The target was a bacterial HNH domain-containing protein. Its binding site was a mostly helical surface edged by loops, with aliphatic, aromatic and charged side chains.

Target sequence: MPTTAAQHCMLCQRQVELTFHHLIPRKMHRRAFFKKHYDKAQLQAGIMLCRLCHKTIHRFYDEMTLAKEYNSLALLLTSEKVQQHIEWAKKQR

The starting design, a 67-residue minibinder with two helices: MDKAKLKRLLAEAKDIQRQKKEELAQNGLHADPGQMSKAAYRRYNRIAAKYRRKMEPVDAKVMKALQ

Backbone model:
């Protein structure tokens, strides 16, 4: 196994396979509001999440809500739904 | 970083978001940005950018704490 073994899901902290989550989801990048008011680095910003956590936050919140209300790791972690999910996910394989 | 520091950082993030929502409300900016007048849109963006800048150092510390 090649070794990003030191990397963890930024939500549940498990050392499992990771995917990239755009904090401003890519679907929103073409919207005039986001193009006009975020620079390229901000639009490209993201965190590494396992598939379970990544799917879960998209189930909890639509892409506009993620882009407007939960567009940083700290804000995601303040969500009670996300916190409850993280507690459960830590027990998974 | 310890769990108590993370808890304090998350409380700070929550407070920043609360202040943002209050300032938006005080300016009558409840609607989605796509439904605003041009002037309301500019004010919304100014307020949002202010609080994004306040959040950036908190978010960086949270990311570091979770590494």
């Amino acid at each position: 196994m090649p070794t990003t073994a030191a990397q963890h899901c930024m939500l549940c902290q498990r050392q499992v396979e990771l995917t990239f989550h755009h904090l401003i989801p890519r679907k929103m990048h073409r919207r005039a509001f986001f193009k006009k008011h975020y620079d390229k680095a901000q639009l490209q910003a993201g965190i590494m999440l396992c598939r379970l956590c990544h799917k879960t936050i998209h189930r909890f919140y639509d892409e506009m809500t993620l882009a407007k209300e939960y567009n940083s790791l700290a804000l995601l972690l303040t969500s009670e739904k996300v916190q409850q999910h993280i507690e459960w996910a830590k027990k998974q394989r | 970083m310890d769990k108590a520091k993370l808890k304090r950082l998350l409380a700070e993030a929550k407070d920043i978001q609360r202040q943002k929502k209050e300032e938006l409300a005080q300016n009558g900016l409840h609607a989605d940005p796509g439904q605003m007048s041009k002037a309301a849109y500019r004010r919304y963006n100014r307020i949002a950018a202010k609080y994004r800048r306040k959040m950036e150092p908190v978010d960086a510390k949270v990311m570091k704490a979770l590494q």

Every structure and binding outcome here was predicted by computer, and none was measured.

Round 1 made p.Gln17Leu + p.Asp59Gly + p.Met63Leu. On the binder's first helix, Gln17 had hydrogen-bonded to the backbone of target Glu69. On the second, Asp59 had bonded to target Ser72 and the backbone of Leu73 and Ala74, while Met63 touched Leu73. From what the model said, the mutations likely diminished binding greatly, and they were dropped. No reliable pose emerged, plausibly because leucine and glycine could not supply those hydrogen bonds.

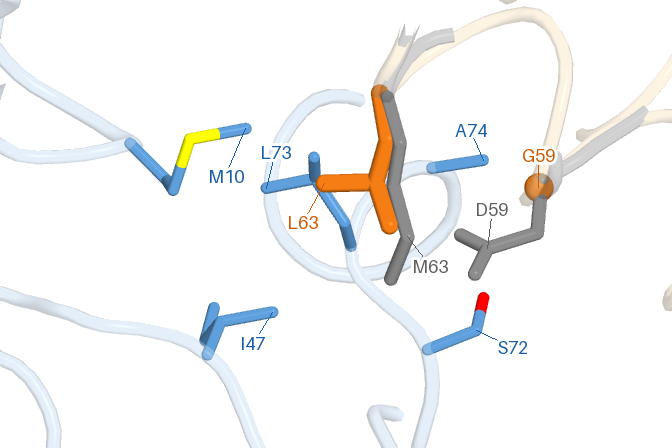
Mutations p.Met63Leu + p.Asp59Gly overlaid on the earlier pose, with old side chains gray, new ones orange, and target Met10, Ile47, Ser72, Leu73 and Ala74 blue. The close-ups each come from a single predicted structure, whose polar contacts are dashed; the description keeps to bonds found in a majority of the models.

Round 2 tried p.Lys14Arg + p.Gln17Met + p.Leu66Ile. Binder Lys14 had rested on target Thr78, Gln17 on target Leu75, and Leu66 on target Met10 and Leu73. Relative to the running best, this was predicted to be a roughly equivalent binder, and it was not kept. Each replacement preserved that packing. Met17 lost the bond to target Glu69, suggesting that this bond was dispensable.

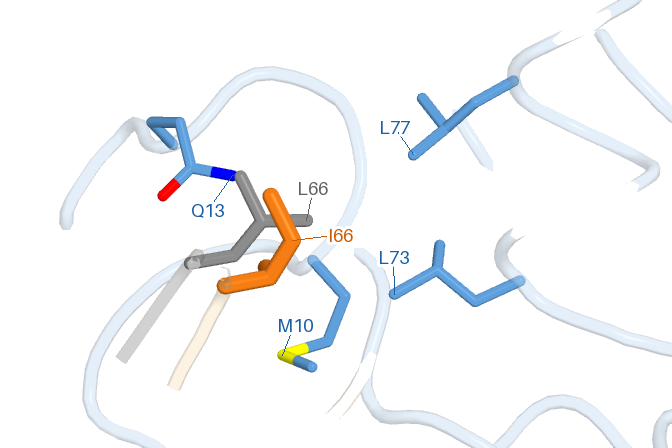
Mutation p.Leu66Ile beside target Met10, Gln13, Leu73 and Leu77.

Round 3 brought p.Ala40Asp + p.Leu66Met, at opposite ends of the second helix. Ala40 had no lasting target contact, while Leu66 lay against target Met10 and Leu73. Adding the pair was expected to make binding tighter, and it became the running best. Met66 kept both contacts, reached target Gln13 and Leu77, and bonded to Gln13 through its backbone. Since Asp40 found no partner, the long, flexible methionine seemed the likelier contributor, though neither was tested alone.

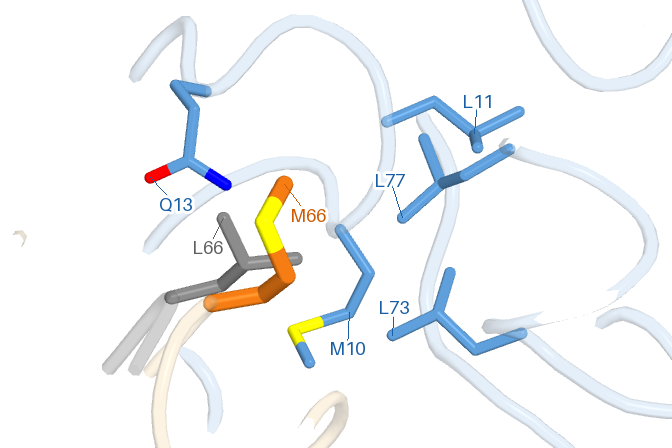
Mutation p.Leu66Met among target Met10, Leu11, Gln13, Leu73 and Leu77.

In round 4, p.Asp32Glu + p.Asn45Arg changed a loop aspartate that grazed target Lys68 and a second-helix asparagine that touched target Phe33 and hydrogen-bonded to His37. The model suggested little effect on binding, so neither stayed. Glu32 formed a salt bridge with target Lys68, but Arg45 only leaned on target His37. The gain and loss may have cancelled.

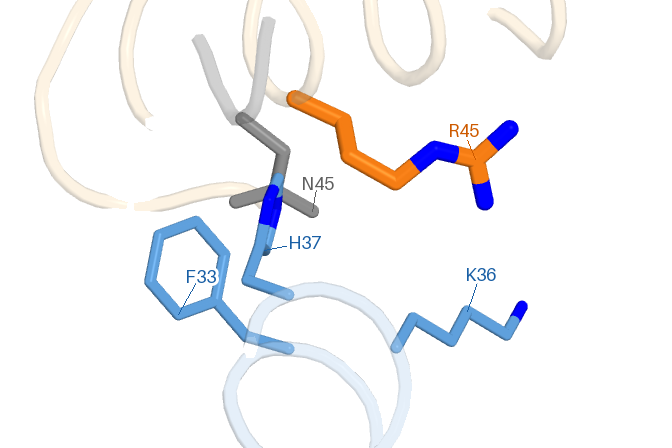
Mutation p.Asn45Arg near target Phe33, Lys36 and His37.

Round 5 tested p.Leu10Trp + p.Met66Ile. Binder Leu10 had nestled against target Ala74, Leu77 and Thr78, sharing Leu77 with the binder's Met66. The variant was predicted to be a far poorer binder than the running best and was discarded. It could not be placed with confidence. Isoleucine had matched leucine in round 2, so tryptophan's bulk was a reasonable suspect, alongside the loss of methionine's reach.

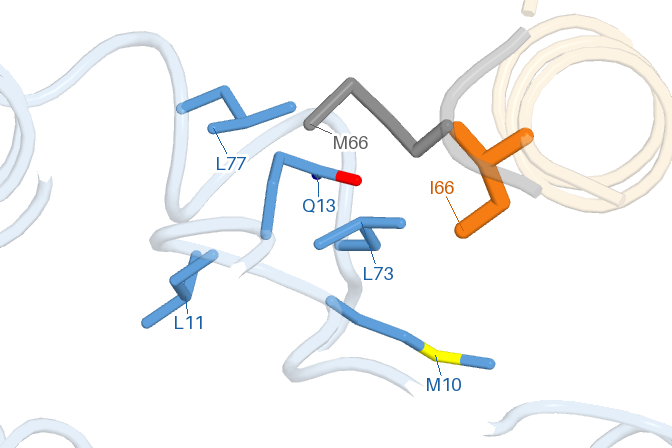
Mutation p.Met66Ile with target Met10, Gln13, Leu73 and Leu77.

Round 6 made p.Lys21Tyr + p.Val62Ala. Lys21 had formed a salt bridge with target Glu69, and Val62 had covered target Leu73 and Ala74. These mutations were expected to weaken binding and were left behind. Tyr21 bonded to the backbone of target Lys68 instead, while little Ala62 scarcely reached valine's partners. Either the missing charge pair or the thinner packing could have been responsible.

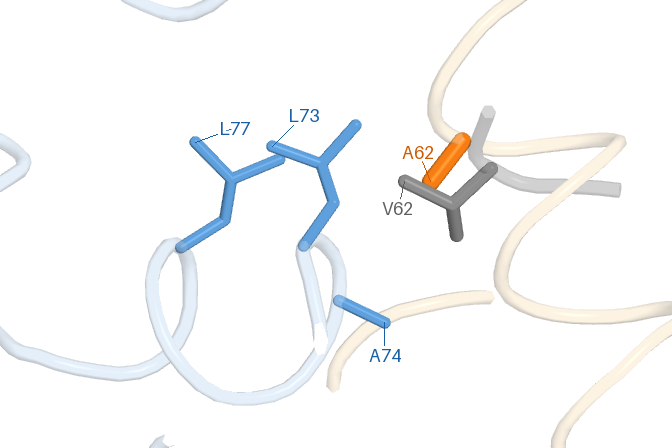
Mutation p.Val62Ala opposite target Leu73, Ala74 and Leu77.

Round 7 combined p.Arg52Asp + p.Asp59Gln + p.Met66His along the second helix. Arg52 had touched target Tyr38 and bonded to the His37 backbone, Asp59 had held target Ser72 through Ala74, and Met66 had covered the patch around target Leu73. According to the model, binding likely fell sharply, and the running best stood. With no trustworthy pose, the charge reversal, the lost carboxylate and the more polar histidine all remained possible causes.

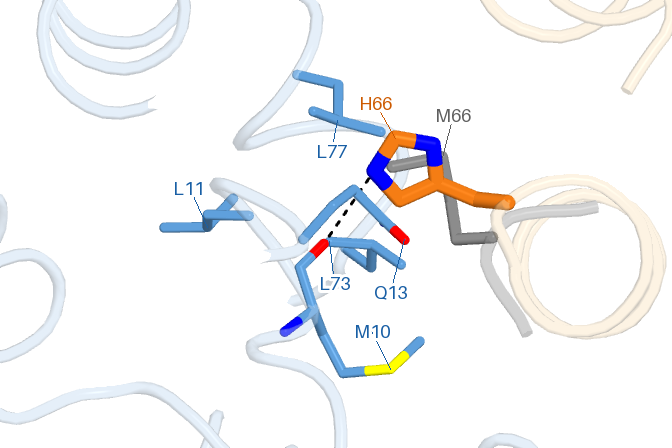
Mutation p.Met66His beside target Met10, Gln13, Leu73 and Leu77.

Round 8 introduced p.Leu10Asn + p.Asp59Tyr + p.Met66Tyr, replacing two hydrophobic neighbors of target Leu77 and the aspartate bonded to target Ser72. The prediction was a much poorer binder than the running best, so the set was dropped. No dependable pose was found. Asparagine may have been too polar for leucine's place, and tyrosine too large for aspartate's close approach to the target backbone.

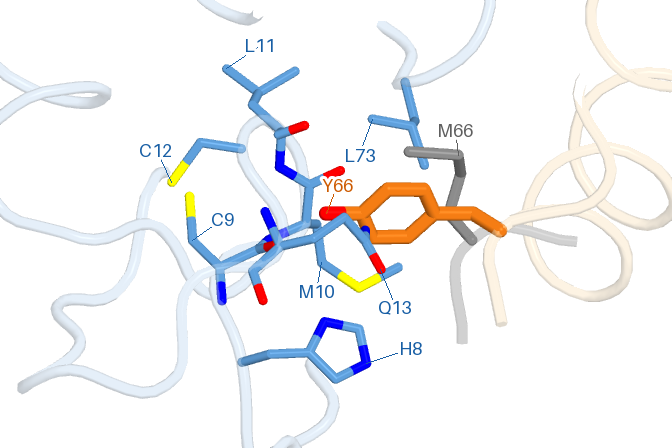
Mutation p.Met66Tyr overlaid on the earlier pose, with target His8 through Gln13 and Leu73.

Round 9 paired p.Leu10Tyr + p.Arg52Gln. Leu10 had contacted target Ala74, Leu77 and Thr78, and Arg52 target His37 and Tyr38. Adding these was expected to make binding far weaker, and neither was kept. Tyr10 missed target Ala74, Gln52 shifted to target Gln42, and binder Asn45 lost its bond to target His37. A poorly fitting ring or the shorter glutamine may have unsettled the wider interface.

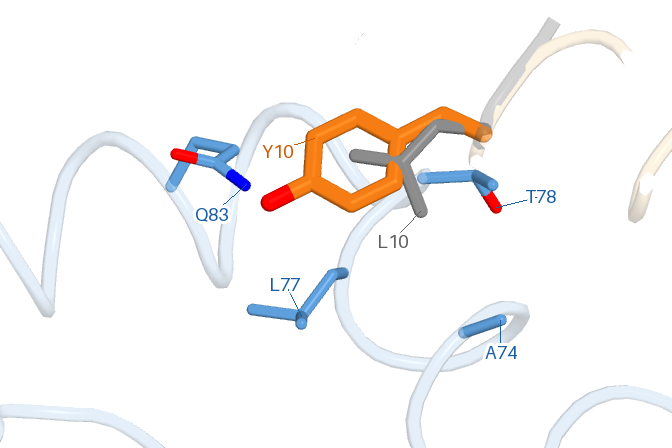
Mutation p.Leu10Tyr against target Ala74, Leu77, Thr78 and Gln83.

Round 10 tried p.Pro33Gln + p.Tyr41Phe + p.Met66Leu. Binder Pro33 and Tyr41 had both touched target Phe33, and Met66 had extended to target Gln13 and Leu77. From what the model said, the trio likely diminished binding, and it was set aside. Phe41 kept its contact, but Gln33 had no steady partner and Leu66 no longer reached target Gln13 or Leu77. That fitted a preference for methionine, although losing the rigid proline may also have mattered.

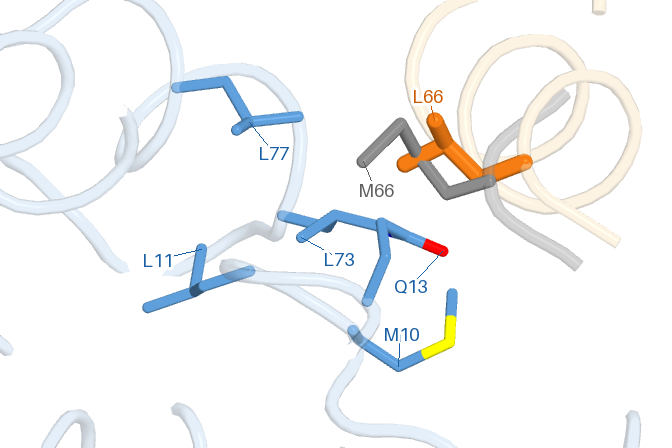
Mutation p.Met66Leu among target Met10, Gln13, Leu73 and Leu77.

Round 11 made p.Gln17Arg + p.Tyr41Trp + p.Met55Leu. Gln17 and Met55 had met target Leu75 from different helices, while Tyr41 lay on target Phe33. The modelled binder was about equivalent to the running best, which stayed. All three packing contacts survived, suggesting some tolerance of shape. Arg17 added a hydrogen bond to target Thr78 without evident net benefit.

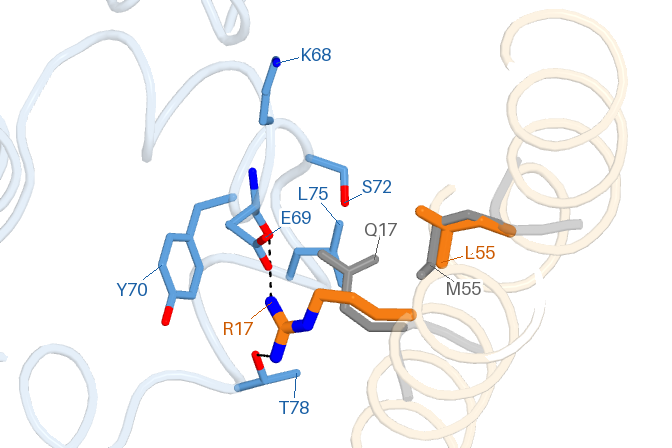
Mutations p.Gln17Arg + p.Met55Leu around target Glu69, Ser72, Leu75 and Thr78.

Round 12 tested p.Gln17His + p.Asp32Glu + p.Ala48Leu. Gln17 had engaged target Leu75 and the Glu69 backbone, Asp32 had brushed target Lys68, and Ala48 had lacked a steady contact. The additions were expected to tighten binding, and all three were carried forward. His17 bonded to target Glu69 and packed against both it and Leu75, Leu48 reached target His37, and Glu32 had no lasting partner. The extra packing at binder positions 17 and 48 offered a plausible explanation, though their shares were unknown.

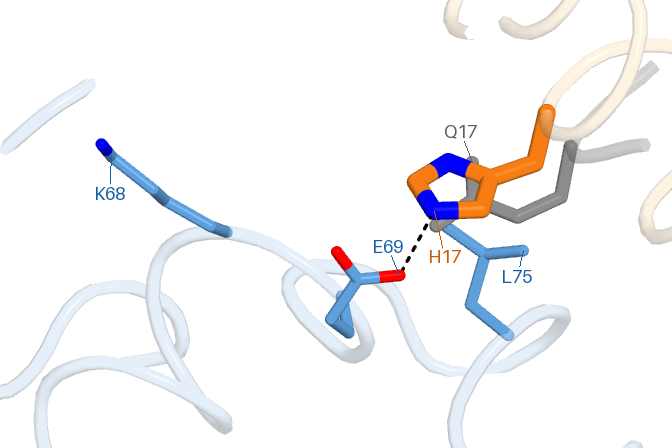
Mutation p.Gln17His near target Lys68, Glu69 and Leu75.

Round 13 brought p.Ala31Val + p.Met63Phe + p.Gln67Glu. Ala31 had skimmed target Phe33 and Lys68, Met63 had touched target Met10, Ile47 and Leu73, and the backbone of terminal Gln67 had bonded to target His8. The model indicated essentially unchanged binding, and none was retained. Phe63 traded target Ile47 for Pro2, while Val31 and Glu67 made little or no contact. Position 63 apparently accepted another large hydrophobic side chain.

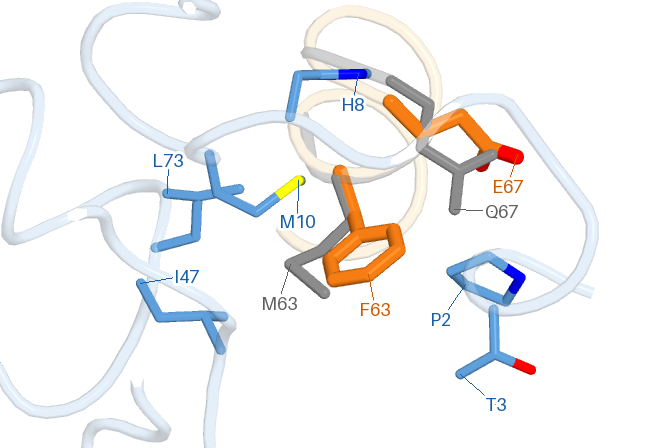
Mutations p.Met63Phe + p.Gln67Glu with target Pro2, His8, Met10, Ile47 and Leu73.

Round 14 introduced p.Lys20His + p.Lys21Leu + p.Met66Arg. Lys20 had grazed target Lys68, Lys21 had paired with target Glu69, and Met66 had spanned target Met10, Gln13, Leu73 and Leu77. Relative to the running best, the variant was a poorer predicted binder and was dropped. Arg66 kept that packing and added bonds to the backbone of target Met10 and Leu11, but His20 and Leu21 were disengaged. Losing the salt bridge, as in round 6, or putting charge on a greasy patch may have outweighed the new bonds.

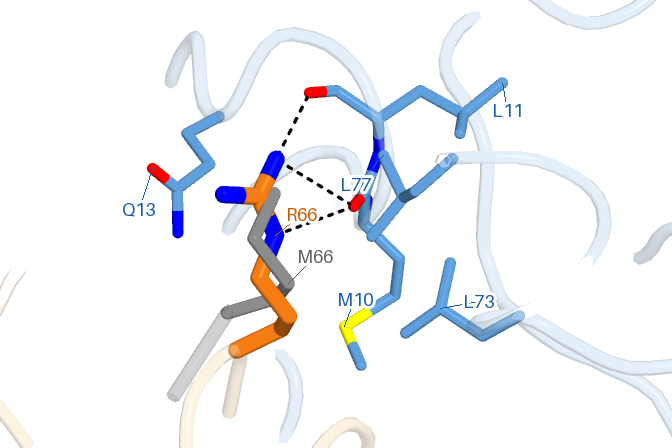
Mutation p.Met66Arg beside target Met10, Leu11, Gln13, Leu73 and Leu77.

Round 15 combined p.Met36Glu + p.Tyr41Thr + p.Asn45Arg. Met36, in the binder's loop, had no steady partner, Tyr41 by then lay against target Lys36 and His37, and Asn45 bonded to that histidine. Adding the three was expected to make binding tighter, giving a new running best. Glu36 now hydrogen-bonded to target His37, while Arg45 bonded to the backbone of target Lys36 and formed a salt bridge with Asp39. Thr41 hardly touched the target. Arginine had made neither bond in round 4, so its surroundings probably mattered, perhaps including the room vacated by tyrosine.

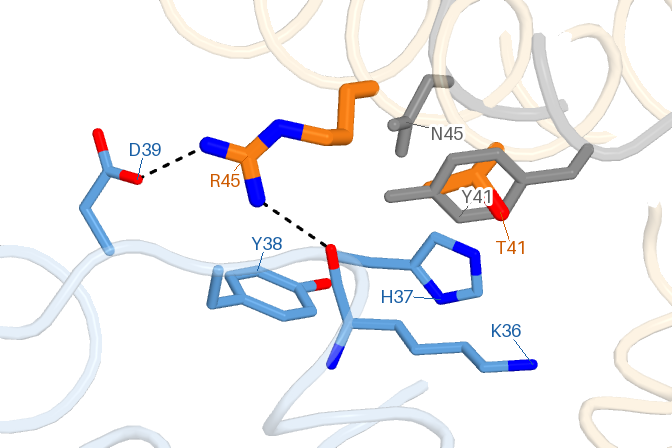
Mutations p.Asn45Arg + p.Tyr41Thr facing target Lys36, His37, Tyr38 and Asp39.

Round 16 tried p.Ala11Val + p.Leu24Val + p.Ala31Pro. Of the old residues, only Ala31 even brushed the target, at Phe33 and Lys68. By the model's account, the mutations likely had no real effect on binding, and they were not adopted. Pro31 settled against target Phe33, while both first-helix valines stayed off the interface. The added packing was perhaps too peripheral to matter.

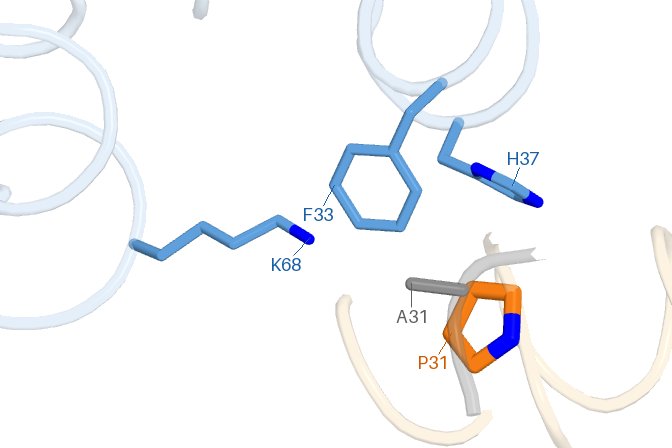
Mutation p.Ala31Pro near target Phe33, His37 and Lys68.

Round 17 made p.Leu10Phe + p.His17Gln + p.Arg45Met. Leu10 had sat on target Ala74, Leu77 and Thr78, His17 on target Glu69 and Leu75, and Arg45 had engaged target Lys36, His37 and Asp39. The result was predicted to bind more poorly than the running best and was rejected. Phe10 exchanged target Ala74 for Gln83, Gln17 bonded to the backbone of target Lys68, and Met45 kept only target His37. The lost salt bridge and another ring at position 10 were both plausible costs.

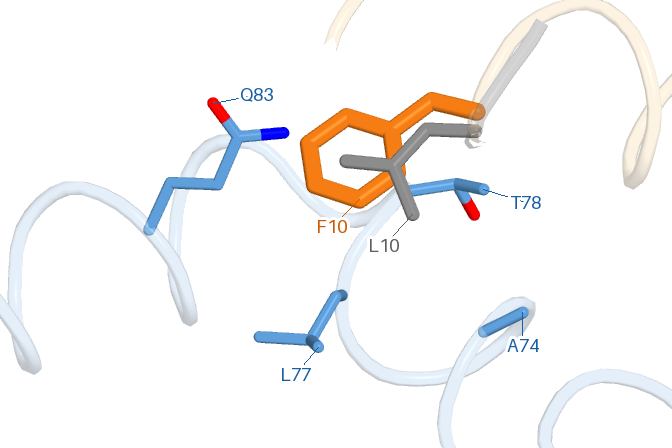
Mutation p.Leu10Phe against target Ala74, Leu77, Thr78 and Gln83.

The best design overall came from round 15: MDKAKLKRLLAEAKDIHRQKKEELAQNGLHAEPGQESKADTRRYRRILAKYRRKMEPVDAKVMKAMQ

It carried p.Gln17His + p.Asp32Glu + p.Met36Glu + p.Ala40Asp + p.Tyr41Thr + p.Asn45Arg + p.Ala48Leu + p.Leu66Met. Its interface was confidently modelled, and its predicted binding was far better than the starting design's.

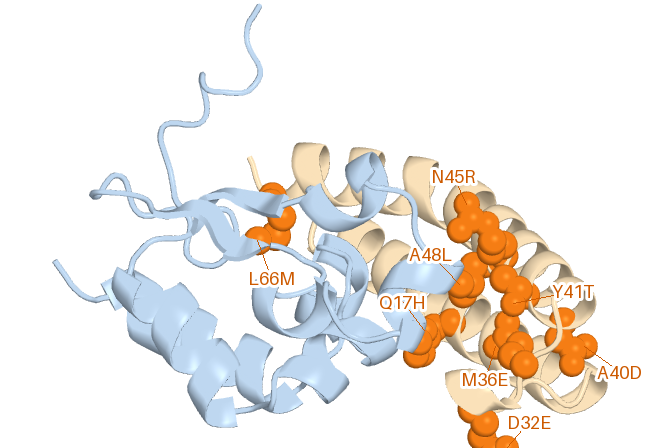
The whole final complex, with the target pale blue, the binder pale orange, and side chains that differ from the start as orange spheres.

Against this target, the predictions favored a hydrophobic core with a short polar anchor. Binder Leu10, Met55, Val62 and Met63 covered the stretch from target Leu73 to Thr78, Asp59 bonded to target Ser72 and the nearby backbone, and flexible Met66 reached target Gln13 and Leu77. Beside that core, they favored binder His17 and a positive Lys21 facing target Glu69, and an acidic Glu36, small Thr41, basic Arg45 and hydrophobic Leu48 together around target Lys36 through Asp39. Binder positions 17, 55 and 63 tolerated some variety.

The predictions disfavored every variant that replaced binder Asp59, put an aromatic or polar residue at position 10, removed the positive charge at 21 or 52, shrank Val62 or gave up Met66. Those mutations always came with others, so each is a reason for caution rather than an isolated cause.